# Tuning a helical minibinder against a Rap1a domain protein

The starting design is an 82-residue minibinder with three helices. It rests mainly through its first and third helices on its target, a Rap1a immunity protein domain-containing protein from Parashewanella spongiae.

Target sequence: MWKKALVATLAVASSTTSADFFDGNELVHRLNGGDANTSFSKGLAAGFIVGVYDTVGSKYCPPSNIYTGQLYLVVRKYLDANPEQLQSPASKLVEEAVAEAFPCDKPYK

Starting design: SEREELKAMKKALAKGIKFGLKSMEKFAKKNPKAAAKAMKAMKKLMKKLKKIDDDEDDPPFIKQRLMYIYKNLKKLQEELDS

Predicted starting complex, target first:
């Protein structure tokens, strides 16, 4: 119970600035490609994920030569597993996905 | 901090524009006129993005400019989808 309450509290406390750009629902939609210009929509989503990772990834312990395809799968897996959090800012969700996948107490093997 | 988050967002938008430009190169084979228009718009937005001084400008001002760039990218994508 308390672990779930802590996570919800942190999500609320950190969401105000980032919520103005777009949320996890929009990130999922763009990763799925949308309609006629799927390459453009996927490109925008991919660039967003890489941009956040380049900024925050050093706080975690990912492999030093992670392939961008693996990064996209890690983020997609997190979004798919956490549909109740998709109203959170997309940048927060990308960071959480990286933190979950590559914690420093259990480094990537 | 708010400044670190805004720096992350600036970098994210820059990467997004770069990937968007790459995808328009492939689209140009099917519709060169629409692709050229979209690339011109994205390059203009990239120039505006690069003018933001995320170390010196006030965070509310940075946020306002980043939101403007994002809204224009979203509108451009919707036009290309229609």
């Amino acid at each position: 119970m308390w672990k779930k309450a802590l996570v919800a509290t942190l999500a609320v406390a950190s969401s105000t600035t980032s919520a103005d750009f777009f949320d996890g629902n929009e990130l999922v939609h763009r990763l799925n490609g949308g309609d006629a210009n799927t390459s453009f929509s996927k490109g925008l989503a991919a660039g967003f994920i890489v941009g956040v990772y380049d900024t925050v990834g050093s706080k975690y312990c990912p492999p030093s030569n992670i392939y961008t395809g693996q990064l996209y799968l890690v983020v997609r897996k997190y979004l798919d597993a956490n549909p109740e959090q998709l109203q959170s800012p997309a940048s927060k969700l990308v960071e959480e996905a990286v933190a979950e996948a590559f914690p420093c107490d259990k480094p990537y093997k | 901090s708010e400044r670190e988050e805004l720096k992350a967002m600036k970098k994210a938008l820059a990467k997004g524009i770069k990937f968007g430009l790459k995808s328009m190169e492939k689209f140009a084979k099917k519709n060169p006129k629409a692709a050229a228009k979209a690339m011109k718009a994205m390059k203009k937005l990239m120039k505006k993005l690069k003018k933001i001084d995320d170390d010196e400008d006030d965070p509310p001002f940075i946020k306002q400019r980043l939101m403007y760039i994002y809204k224009n990218l979203k509108k451009l994508q919707e036009e290309l989808d229609s």

Binder helix 1 follows a glycine-rich helical stretch of the target, from Ser39 to Thr55, and binder Lys15 forms a salt bridge with target Asp54. Helix 2 touches target Phe40. Helix 3 covers the target's loop residues Phe21 and Phe22 and makes polar contacts with its Asp20, Glu26 and Arg30.

All structures and binding effects here are computed, not measured. Each design is built from, and compared with, the best one so far, called the working design.

## E2Y + K63R

True or false: E2Y + K63R weakens predicted binding.

Result: False; predicted binding barely shifts. Binder Tyr2 reaches target Ser18 and Ala19, where glutamate had no steady contact. Binder Arg63 trades lysine's salt bridge with target Asp20 for a hydrogen bond to the Ser18 backbone. The gains and losses may cancel, and the starting design stays.

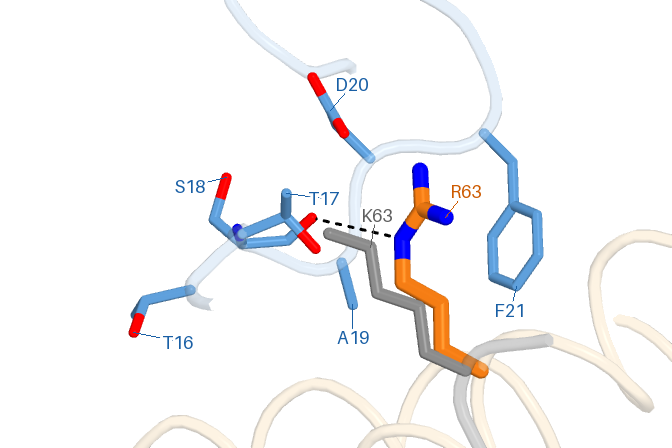
K63R near target Ser18, Ala19 and Asp20, with the old side chain gray, the new one orange and target residues blue. Each close-up shows one of several predicted models, with close polar atoms joined by dashes; the text counts only contacts that most of the models share.

## A12T + K15Q + K74H

Does A12T + K15Q + K74H undermine what the working design does well?

Result: Yes, predicted binding weakens. In the working design, binder Ala12 lies against target Phe48 and Gly51, while binder Lys15 and Lys74 pair with target Asp54 and Glu26. Removing those charges may hurt, but the new design cannot be placed reliably, so the cause is uncertain.

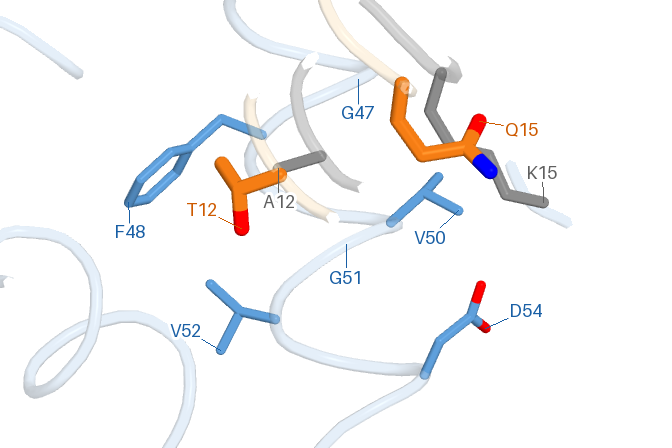
K15Q and A12T beside target Phe48, Gly51 and Asp54.

## Y70Q

Would you keep the Y70Q design or drop it?

Result: Keep it; predicted binding improves. On binder helix 3, Gln70 retains tyrosine's contacts with target Phe21 and Phe22 but loses its hydrogen bond to Glu26. Farther along, binder Asp81 gains contact with target Ala36. These changes do not clearly explain the benefit. Y70Q enters the working design.

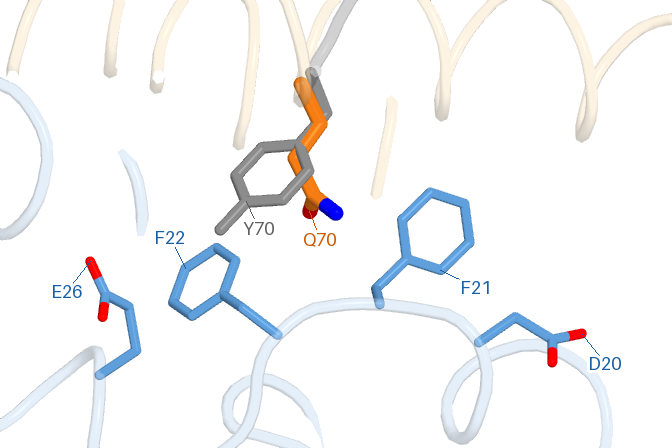
Y70Q beside target Phe21, Phe22 and Glu26.

## E5P + K74R

True or false: E5P + K74R makes a weaker predicted binder.

Result: True, modelled binding is weaker. Binder Pro5 loses glutamate's contact with target Thr17, and proline tends to disturb helices. Binder Arg74 forms a salt bridge with target Glu26, which lysine only grazed, but also approaches the target's positively charged Arg30. Either substitution could be responsible, and neither is kept.

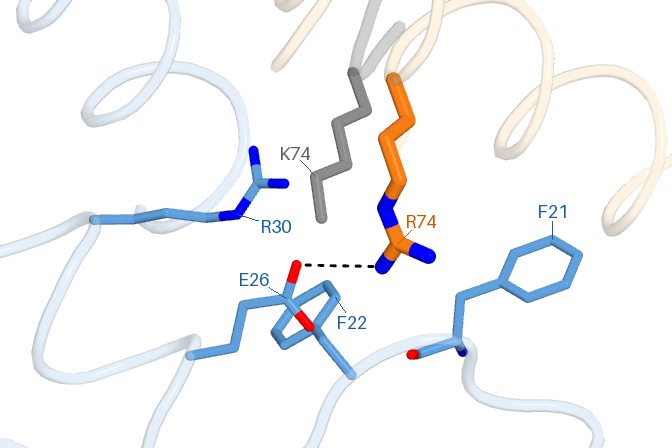
K74R near target Glu26 and Arg30.

## S23A + Q77F

Does S23A + Q77F undercut the working design?

Result: Yes, predicted binding falls sharply. Binder Ser23 had touched target Ser39, while binder Gln77 hydrogen-bonded to target Arg30 and lay against Phe40, Ser41 and Leu44. A phenylalanine side chain cannot make that bond, a plausible cost, though the new binding arrangement is too uncertain to confirm it.

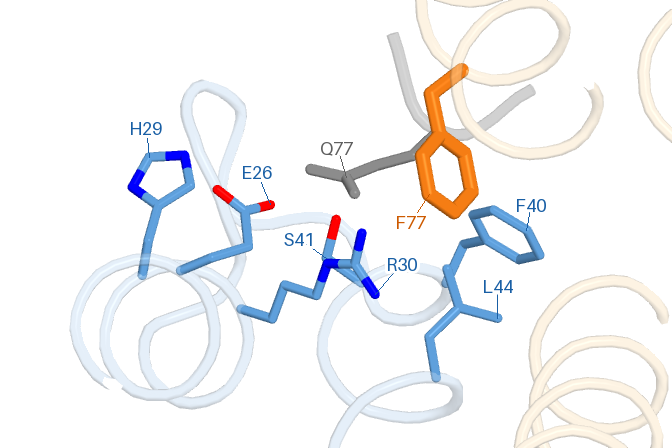
Q77F overlaid on the earlier design's pose, near target Arg30, Phe40 and Leu44.

## K15R + G16M

Would you keep K15R + G16M or drop it?

Result: Keep it; predicted binding improves greatly. Binder Gly16 only skimmed the surface, whereas Met16 reaches from helix 1 to target Phe21, Phe22, Leu44, Gly47 and Phe48. Binder Arg15 preserves the salt bridge with target Asp54 and adds contact with Val50.

The binder also shifts: its Leu73 meets target Phe21 and Leu44, while its Met9 and Ala12 leave target Phe48. Filling a hydrophobic hollow probably helps, although the substitutions arrive together and may share the credit. Both join the working design.

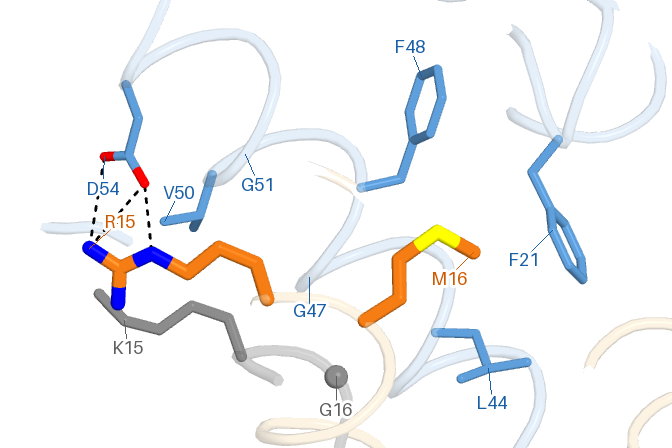
K15R and G16M among target Phe21, Leu44, Phe48, Val50 and Asp54.

## A8G + L73K + D81I

True or false: A8G + L73K + D81I loosens the predicted grip on the target.

Result: True, predicted binding becomes far weaker. Binder Ala8 had touched target Thr55, binder Leu73 covered target Phe21 and Leu44, and binder Asp81 paired with target Arg30. No dependable arrangement emerges for this design. Possible causes include a helix loosened by glycine, a charge on a hydrophobic patch and a lost salt bridge.

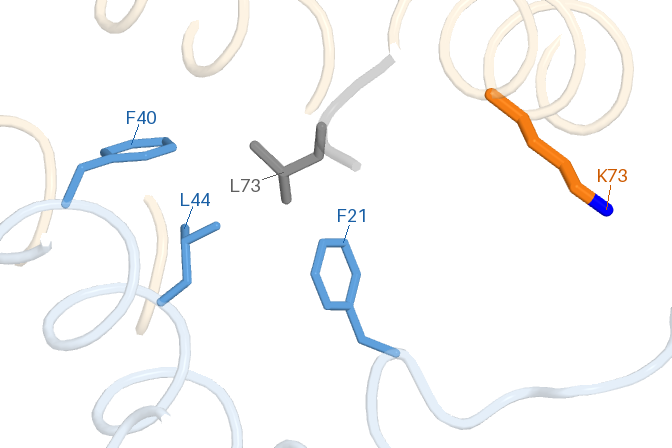
L73K overlaid on the earlier design's pose, near target Phe21, Phe40 and Leu44.

## R15K + M16N + F19M

Does R15K + M16N + F19M undermine the working design's strengths?

Result: Yes, computed binding is much worse. Binder Arg15, Met16 and Phe19 had surrounded target Gly47, with Phe19 also covering target Gly43, Ala46 and Val50. Short, polar asparagine seems a poor match for methionine's hydrophobic surroundings, but the new placement is uncertain and the effects cannot be separated.

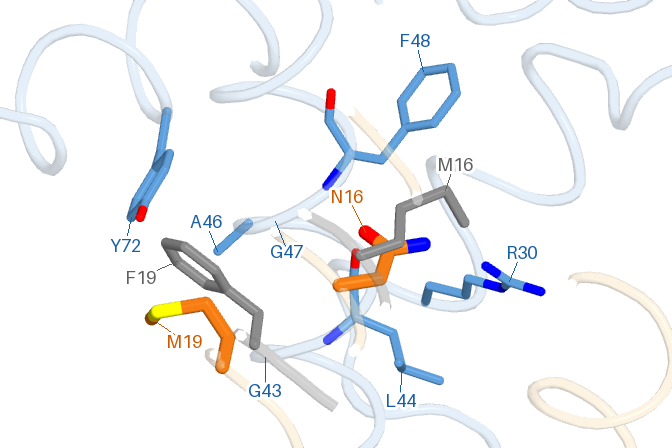
M16N and F19M with target Gly43, Leu44, Gly47 and Phe48.

## M16L

Is M16L one to keep or drop?

Result: Drop it; predicted binding suffers badly. Binder Met16 had fitted between the target's Phe21 loop and Phe48 helix, and with leucine the binder finds no convincing position. Both side chains are hydrophobic, so this lone substitution suggests that shape matters. Slender, flexible methionine may reach where shorter, branched leucine cannot.

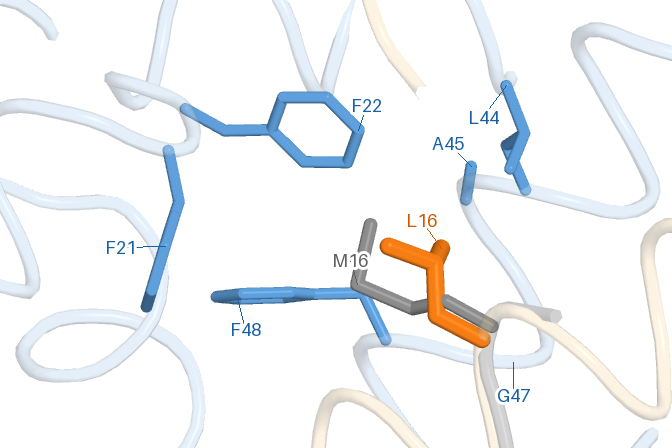
M16L with target Phe21, Phe22, Leu44 and Phe48.

## F19Y + F27W + L73I

True or false: F19Y + F27W + L73I lowers predicted affinity.

Result: False; predicted affinity hardly moves. Binder Tyr19 covers the same target residues as phenylalanine, and binder Trp27 only brushes target Ser39. Binder Ile73 holds target Leu44 but loses Phe21, which binder Met9 now touches. These conservative changes seem tolerated together, but none is carried forward.

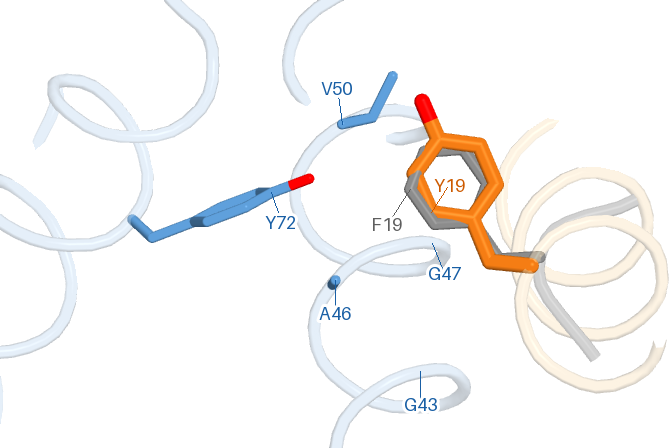
F19Y beside target Gly43, Ala46, Gly47 and Val50.

## A12I + K26D + M42L

Does A12I + K26D + M42L undermine the existing interface?

Result: No, it builds on it, improving predicted binding. Binder Ala12 had only a glancing contact, whereas Ile12 settles against target Phe48, Gly51 and Val52. Binder Asp26 just grazes target Ser39, and binder Leu42 takes over methionine's contact with target Phe40. Fuller packing at position 12 is a plausible explanation, though it is not tested alone. All three join the working design.

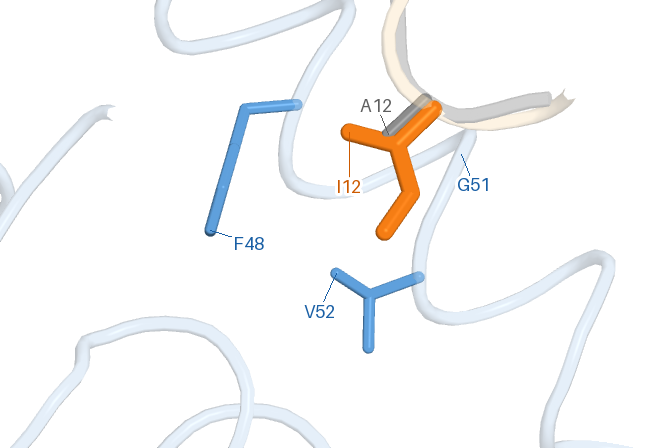
A12I beside target Phe48, Gly51 and Val52.

## Q70K + K74E

Would you keep Q70K + K74E or drop it?

Result: Either way; modelled binding is about the same. Binder Lys70 touches target Phe21, as glutamine did. Binder Glu74 gives up lysine's salt bridge with target Glu26 and its hydrogen bond to the Phe21 backbone. New contacts with target Phe21 from binder Met9, Ile12 and Leu13 may compensate. The working design stays.

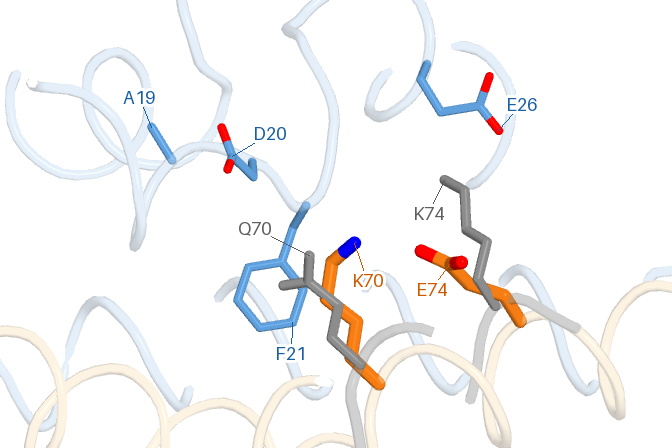
Q70K and K74E near target Phe21 and Glu26.

## K11T

True or false: K11T is expected to weaken binding.

Result: False; predicted binding scarcely changes. Binder Lys11 rested on target Thr55, while the shorter Thr11 only skims target Gly51, Asp54 and Thr55. The lysine contact seems to contribute little, and the substitution is not adopted.

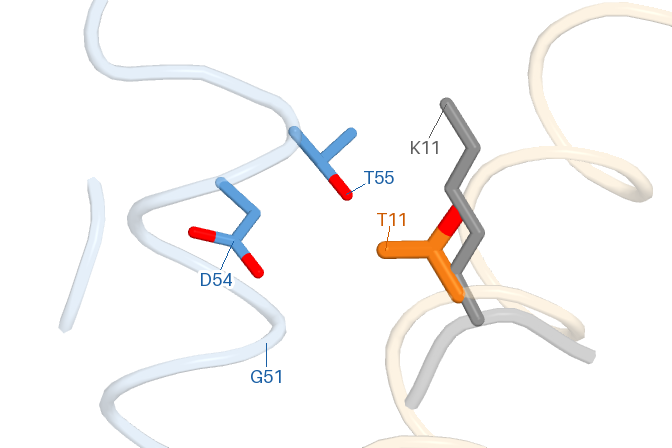
K11T near target Gly51, Asp54 and Thr55.

## I12M + L42K + L76W

Does I12M + L42K + L76W set the working design back?

Result: Yes, predicted binding drops steeply. Binder Lys42 loses leucine's contact with target Phe40, while the bulkier binder Trp76 stays on that ring. Binder Met12 keeps isoleucine's partners and adds target Phe21. The binder shifts, and its Ala8 and Lys11 leave target Thr55. Added charge and bulk around target Phe40 may be the trouble.

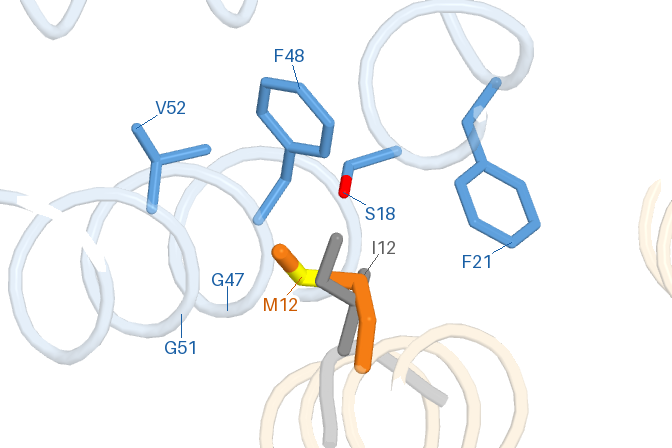
I12M among target Phe21, Phe48, Gly51 and Val52.

## M9L + I12M

Should M9L + I12M be kept or dropped?

Result: Either way; predicted binding holds level. Binder Leu9 loses methionine's faint contact with target Ser18 and Ala19. Binder Met12 retains target Phe48 and Gly51 but not Val52. Its tolerance here points toward L42K, L76W or both as the cause of the previous drop. The working design is unchanged.

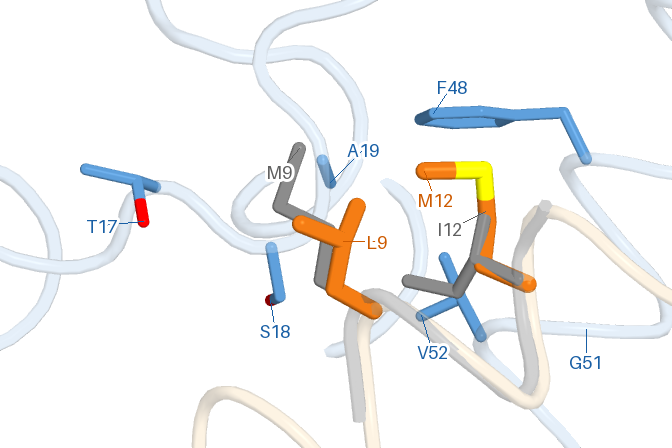
I12M and M9L near target Ser18, Ala19, Phe48 and Gly51.

## R15K + M16N + D57E

True or false: R15K + M16N + D57E weakens computed binding.

Result: True, computed binding is far weaker. Binder Lys15 keeps arginine's partners, including target Asp54, and binder loop position 57 makes no lasting contact before or after. Binder Asn16 touches target Phe48 and hydrogen-bonds to its backbone, but loses target Phe21, Phe22, Leu44 and Gly47. That lost packing is the likeliest cause.

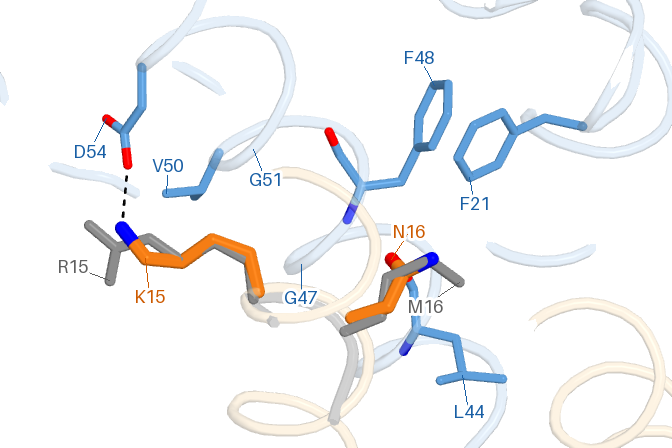
R15K and M16N with target Phe21, Leu44, Phe48 and Asp54.

## R15F + L76M

Does R15F + L76M erode what the working design does well?

Result: Yes, predicted binding weakens. Binder Phe15 covers the same surface as arginine but cannot form a salt bridge with target Asp54. Binder Met76 loses leucine's contact with target Phe40. The binder shifts and its Lys11 pairs with target Asp54 instead, apparently without making up the difference.

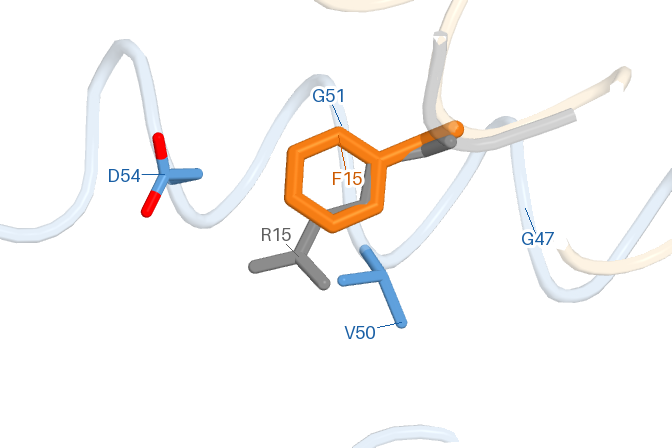
R15F beside target Gly47, Val50, Gly51 and Asp54.

## The final design

The best design overall carries A12I + K15R + G16M + K26D + M42L + Y70Q and is predicted to bind far better than the start, with a confidently modelled interface.

Final sequence: SEREELKAMKKILARMIKFGLKSMEDFAKKNPKAAAKAMKALKKLMKKLKKIDDDEDDPPFIKQRLMYIQKNLKKLQEELDS

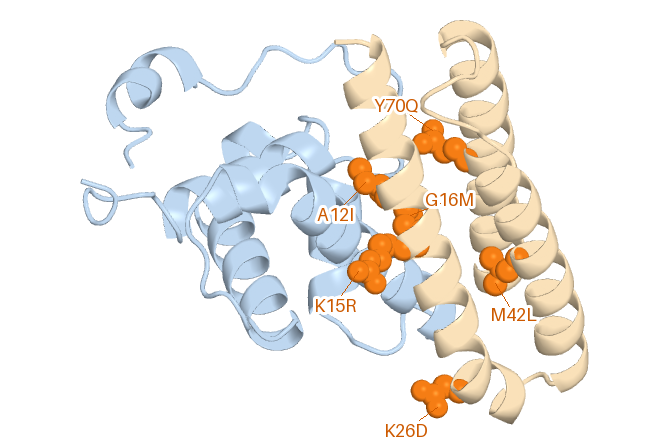
The final complex, with the target pale blue, the binder pale orange and side chains that differ from the start as orange spheres.

## What this target wants from a binder

The predictions favor hydrophobic side chains fitted closely around the target's glycine-rich helix. The clearest preference is for methionine at binder position 16, reaching target Phe21, Phe22, Leu44 and Phe48. Even leucine is a poor replacement.

Nearby, the best designs have isoleucine or methionine at binder position 12, over target Phe48 and Gly51, and phenylalanine or tyrosine at position 19, over target Gly43 and Gly47. Position 15 appears to suit a long, positive side chain that pairs with target Asp54.

On the other helices, the predictions favor designs with aliphatic side chains at binder positions 42 and 76 against target Phe40, and at 73 against target Leu44, along with binder Gln77 hydrogen-bonding to target Arg30. This evidence is softer because it comes from combined substitutions. Binder positions 9 and 11 look more forgiving, and the salt bridge to target Glu26 can be lost without a clear predicted cost.

The changes to avoid are those that accompany the large predicted losses: a branched or short polar side chain at binder position 16, lysine facing target Phe40 or Leu44, and an aromatic ring in place of binder Gln77.